The starting design was a nanobody that lay along a helix of its target, a DUF2188 domain-containing protein from Cupriavidus, and reached across to a nearby strand. All structures and binding effects described here were computed, and none was measured.

Target sequence: MPIKSIEIILTRDAQWALEYDPDNPGPVYPSRDAAIAAGLQLAMTHDAVLTIHGINDKSDAFDFRELHTPLLH

Starting nanobody: EVQLVESGGGLVQAGGSLRLSCAASGFTSDFILSGWYRQAPGKQRVVVASITSDGSTNYPDSVKGRFTISRDNAKNTVYLQMNSLKPEDTAVYYCAKFQLVGDSLYAHWGQGTQVTVSS

Residues are numbered sequentially along each chain, not by an antibody scheme, and belong to the binder unless marked as the target's. In CDR1, I32 and L33 covered the helix face formed by target I36, A37, L40, Q41 and M44. CDR2 supplied hydrogen bonds, from S50 and the S56 backbone to target Q41, and from N58 to target T45. Framework residues Y37 and V47 leaned on target M44. In CDR3, F98 lay against target M44, F62 and F64, while D103 formed a salt bridge with target R32. Each mutant was made from, and compared with, the best design up to that point, called the baseline.

The first mutant carried S50->W/I51->L/T57->N in CDR2. S50 had hydrogen-bonded to target Q41, which I51 and T57 only grazed. Predicted binding was greatly reduced, and the mutant could not be placed reliably on the target. Tryptophan was probably too large for the space that serine occupied, although the other swaps may have contributed.

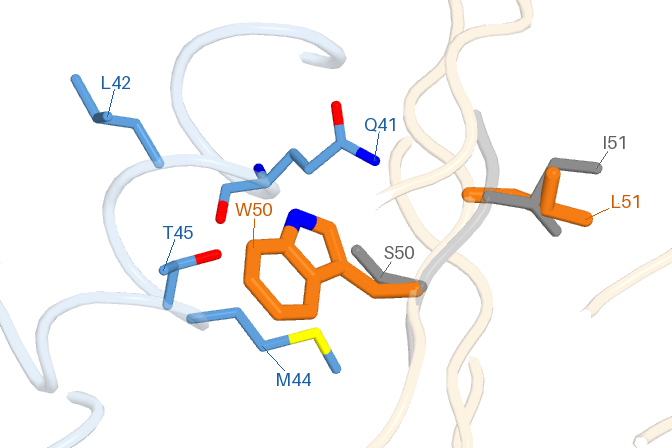
S50->W/I51->L overlaid on the baseline pose near target Q41, M44 and T45, with old side chains in gray, new ones in orange and target residues in blue. The close-ups each come from a single predicted structure, whose polar contacts are dashed; the text goes by what most predictions agree on, which may be fewer bonds.

I32->L/L100->V altered two aliphatic residues, the first resting on target I36, A37 and L40 and the second on target I36. This mutant ranked higher and became the baseline. L32 now met target D33, I36 and A37, V100 stayed on target I36, and the L105 backbone gained a hydrogen bond to target D60. Both swaps preserved hydrophobic character, so the benefit probably came from shape, perhaps by letting CDR3 settle against the strand.

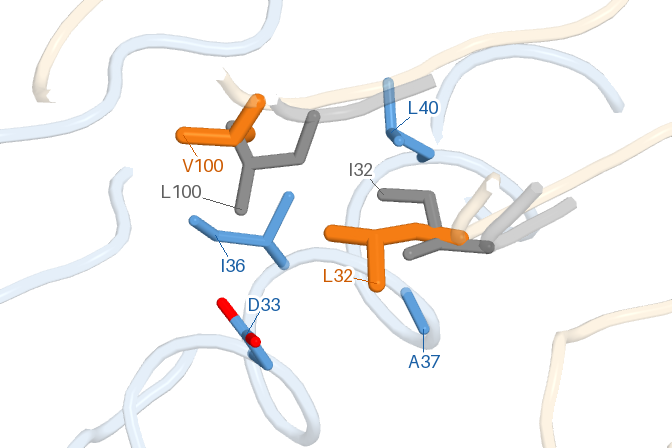
I32->L/L100->V beside target D33, I36, A37 and L40.

Next came T52->N/N58->Y/V101->S. T52 had touched target A37 and Q41, N58 had lain against target Q41, and V101 had no lasting partner. Predicted affinity was lower. N52 hydrogen-bonded to target Q41 but left target A37, Y58 rested on target Q41 and T45, and S101 remained free. The new hydrogen bond may not have repaid the loss of threonine's compact packing.

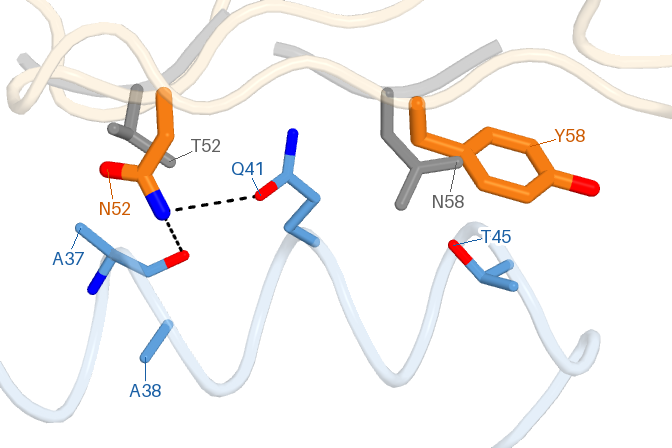
T52->N/N58->Y with target A37, A38, Q41 and T45.

In S50->Y/N58->P/A107->Y, the swaps replaced a serine bonded to target Q41, an asparagine touching the same glutamine, and an alanine against target F62. The mutant was expected to be a much weaker binder, and no dependable bound structure emerged. Large rings in place of small side chains could have crowded the interface, and proline could have distorted the backbone.

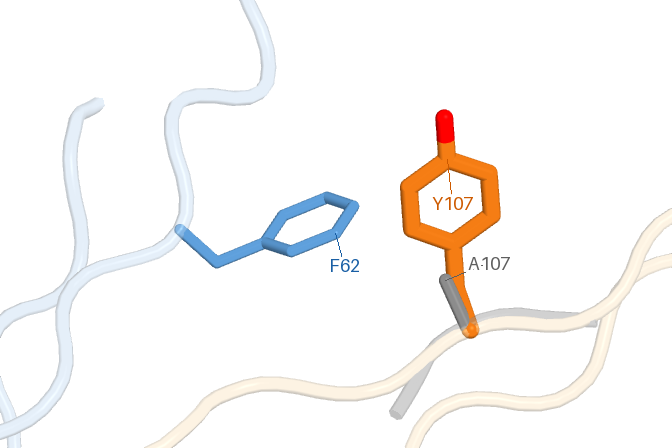
A107->Y overlaid on the baseline pose next to target F62.

L33->V/S53->Y shortened one side chain and enlarged another. L33 had covered target L40, Q41 and M44, whereas S53 scarcely reached target A37. Predicted binding was improved, and both swaps were carried forward. V33 kept the leucine's partners and added target A37. Y53 spread over target D33, A34 and A37 and hydrogen-bonded to the backbone of target A34. Nearby packing shifted, with S50 gaining target M44 and F98 losing target F62, among other changes. Wider coverage of the helix was a plausible source of the gain.

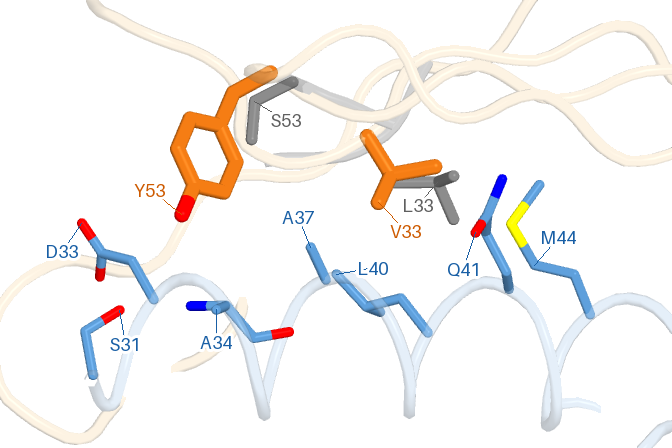
L33->V/S53->Y along target D33, A34, A37, L40, Q41 and M44.

The following mutant was I51->Q/G102->W/L105->K. I51 had brushed target Q41, the G102 backbone had bonded to target R32, and L105 had sat on target L40 and F62. It was predicted to bind more tightly and became the baseline. Q51 and W102 made the same contacts as their predecessors. K105, however, ran along target D60, A61 and F62, hydrogen-bonding through its backbone to target D60 and through its side chain to the backbone of target A61. F98 and V100 also closed onto target F62. Lysine may suit this strand because its long hydrocarbon stem can pack while its amine donates a hydrogen bond, but its effect was not isolated.

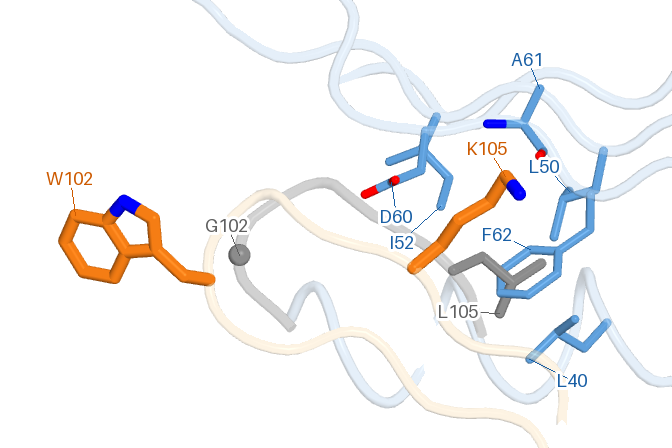
G102->W/L105->K with target L40, D60, A61 and F62.

Y53->S/K105->L restored two starting residues, replacing the tyrosine on target D33, A34 and A37 and the lysine along target D60 to F62. The mutant ranked lower. S53 held no persistent contact, and L105 returned to target L40 and F62 without the lysine's hydrogen bonds. Losses on both the helix and the strand probably contributed.

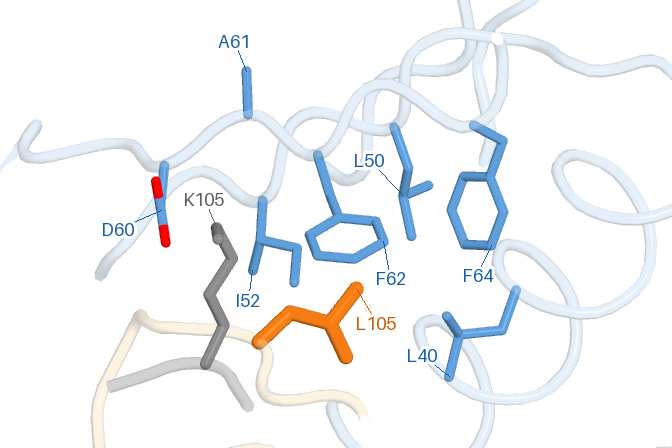
K105->L among target L40, D60, A61 and F62.

F98->M/V100->K changed two hydrophobic residues of CDR3. F98 had nestled among target L40, M44, F62 and F64, and V100 had bridged target I36 and F62. Predicted affinity was far lower, with no trustworthy placement of the nanobody. Flexible methionine may have filled the ring's space poorly, while lysine would have brought a charge onto a nonpolar surface.

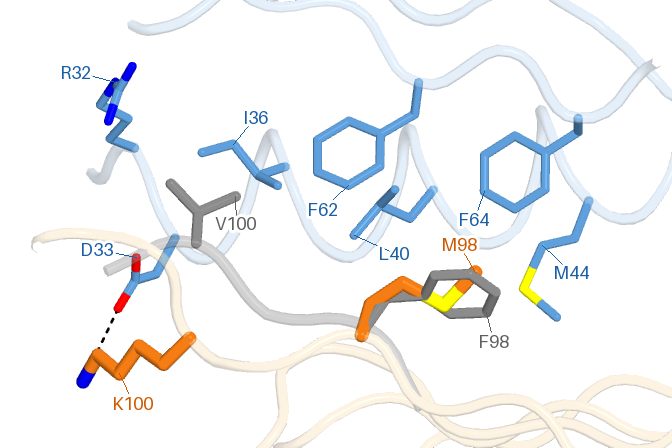
F98->M/V100->K with target I36, L40, M44, F62 and F64.

The same methionine appeared in T52->E/F98->M/S104->Q. Besides F98 in its hydrophobic patch, this replaced T52, on target A37 and Q41, and S104, at the fringe of target D60. The mutant ranked far lower, and its binding geometry was uncertain. Loss of the aromatic ring was again a likely factor, though a glutamate pressed against the helix could also have been costly.

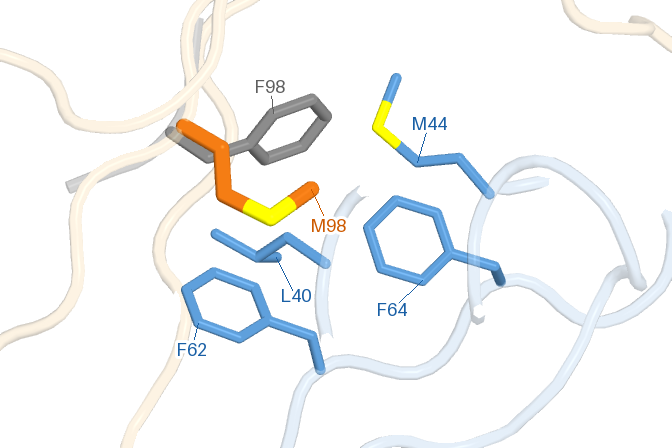
F98->M overlaid on the baseline pose among target L40, M44, F62 and F64.

Y53->S/W102->D/K105->L exchanged the tyrosine on the helix, the tryptophan whose backbone bonded to target R32, and the lysine on the strand. Predicted binding was reduced. Neither S53 nor D102 engaged the target steadily, so the added acid formed no lasting salt bridge. L105 touched target L40, I52 and F62 and kept the backbone bond to target D60, but lost the bond to target A61. Its hydrophobic packing apparently did not offset these losses.

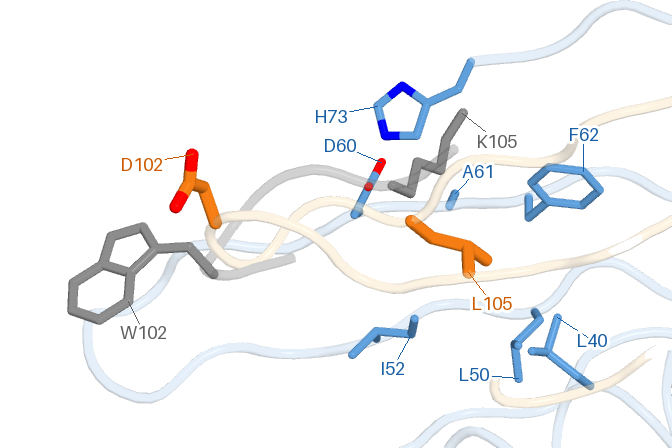
W102->D/K105->L with target L40, I52, D60, A61 and F62.

In L32->I/W102->D/K105->L, Y53 stayed in place. The residues replaced had contacted target D33 and I36, target R32, and target D60 to F62, respectively. This mutant was predicted to bind more weakly. I32 added contact with target A37, but D102 and L105 behaved as before, and V100 again parted from target F62. The recurring pattern suggested a cost in CDR3, without excluding one at position 32.

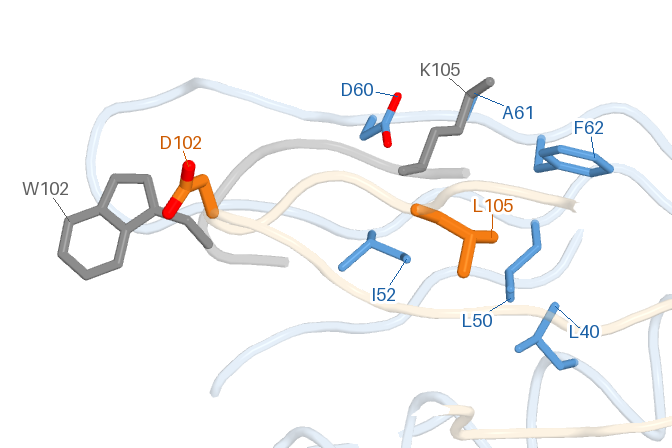
W102->D/K105->L near target L40, L50, I52 and D60 to F62.

L32->N/F98->Q/Y106->W involved both CDR1 and CDR3. L32 had rested on target D33 and I36, F98 had sat among target L40, M44, F62 and F64, and Y106 had skimmed target F62. Predicted binding was sharply reduced, and no reliable pose was found. Polar amides were probably poor replacements for two side chains facing a largely nonpolar surface.

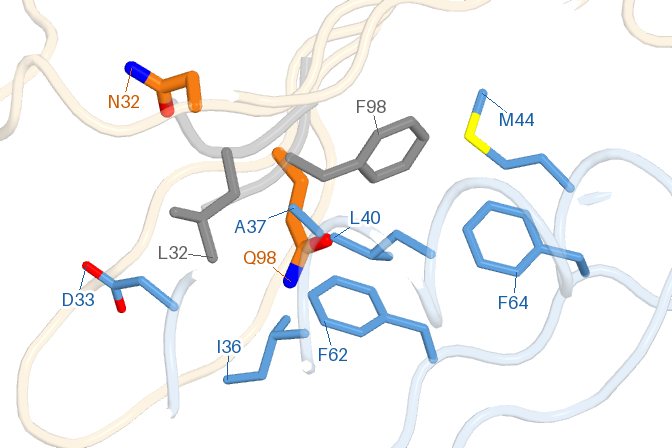
L32->N/F98->Q overlaid on the baseline pose with target D33, I36, L40, M44, F62 and F64.

N58->Y/K105->L replaced two side chains that made hydrogen bonds, to target T45 and the backbone of target A61. The result was expected to be a weaker binder. Y58 lay on target Q41 and T45, and L105 on target L40 and F62, but both of those bonds were gone. Packing alone seemed an incomplete substitute for polar contact.

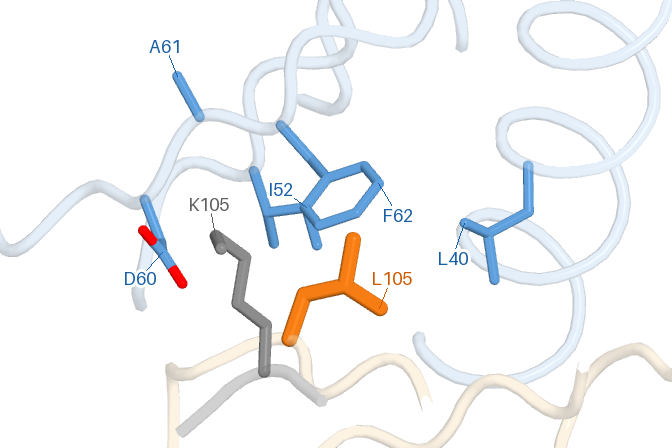
K105->L beside target L40, I52, D60, A61 and F62.

In S56->T/A107->S, the serine had bonded to target Q41 through both backbone and side chain, and the alanine had only just reached target F62. Predicted binding was essentially unchanged, and the baseline was kept. T56 retained only the backbone bond, S107 stayed at the margin, and V33 gained packing on target Q41 as N58 lost it. The side-chain bond at position 56 therefore appeared dispensable.

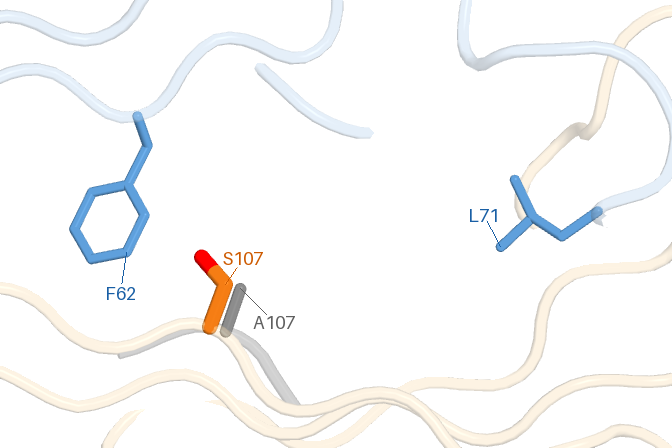
A107->S near target F62 and L71.

V33->L/D103->E lengthened two side chains by one carbon each. V33 had lain on target A37, L40 and M44, while D103 by now merely grazed target D60. Predicted affinity was lower. L33 traded target A37 for target Q41, and E103 formed a salt bridge with target R32. Valine may have fitted the helix better, and a salt bridge that competes with water often adds little, but the contacts did not settle the cause.

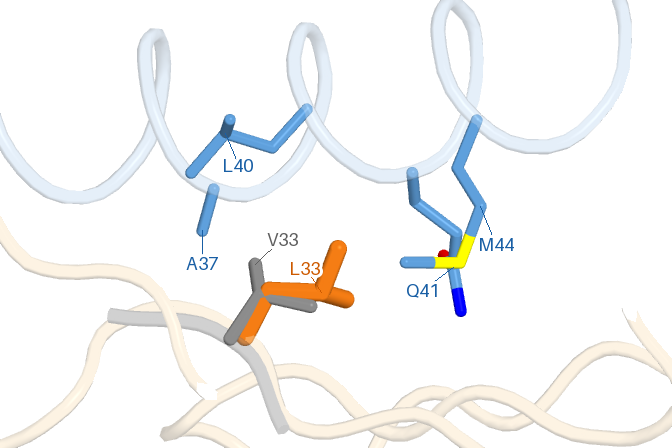
V33->L against target A37, L40, Q41 and M44.

L32->G/F98->R exchanged the leucine on target D33 and I36 and the phenylalanine among target L40, M44, F62 and F64. The mutant was predicted to bind far more weakly, and its position on the target was unresolved. Glycine left no side chain to pack, and arginine would probably have buried a charge in the hydrophobic patch.

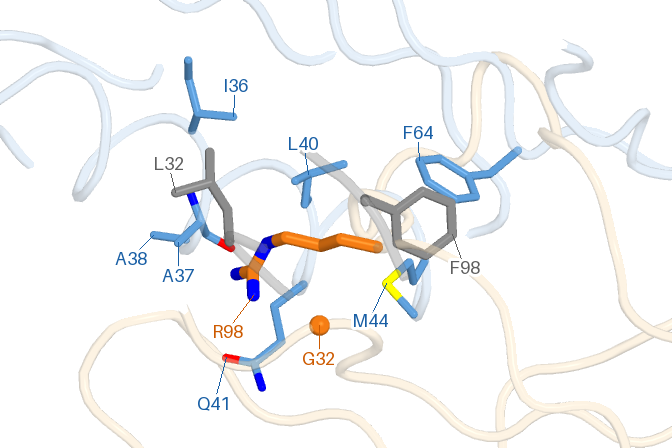
L32->G/F98->R overlaid on the baseline pose with target I36, A37, L40, M44 and F64.

The best design overall was the sixth mutant, which differed from the start by I32->L/L33->V/I51->Q/S53->Y/L100->V/G102->W/L105->K. It ranked far higher than the starting nanobody, and its interface was predicted with confidence.

Final nanobody: EVQLVESGGGLVQAGGSLRLSCAASGFTSDFLVSGWYRQAPGKQRVVVASQTYDGSTNYPDSVKGRFTISRDNAKNTVYLQMNSLKPEDTAVYYCAKFQVVWDSKYAHWGQGTQVTVSS

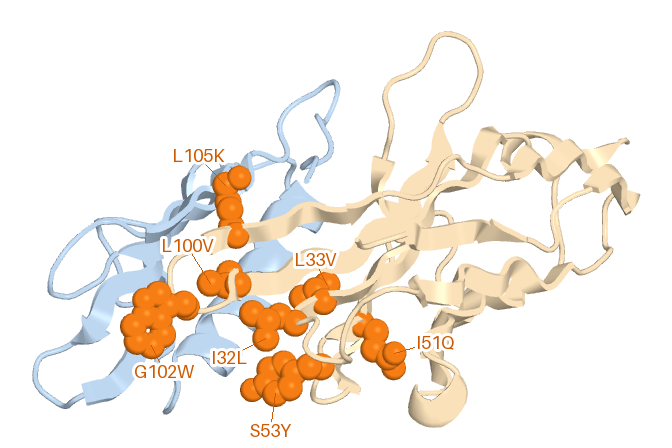
The whole final complex, with the target in pale blue, the binder in pale orange and the side chains that differ from the start as orange spheres.

The predictions favored a hydrophobic center, with F98 against target L40, M44, F62 and F64, and Y37 and V47 also covering target M44. Every mutant with methionine, glutamine or arginine at position 98 ranked far lower, although each carried other swaps too. Around this center they favored aliphatic side chains, L32 and V33 on the helix and V100 between helix and strand. Small polar residues suited target Q41 and T45, with S50, S56 and N58 supplying hydrogen bonds and T52 packing alongside. At the edges, the preferred residues both packed and bonded to the target's backbone, Y53 at target A34 and K105 at target D60 and A61. W102 reached target R32 only through its backbone, and the value of its ring, like that of Q51, remained unclear.

Threonine at 56 and serine at 107 were tolerated. Judging from swaps made in combination, the predictions disfavored large rings at 50 and 58, charges at 52 and 100, a polar or missing side chain at 32, and a return to leucine at 105.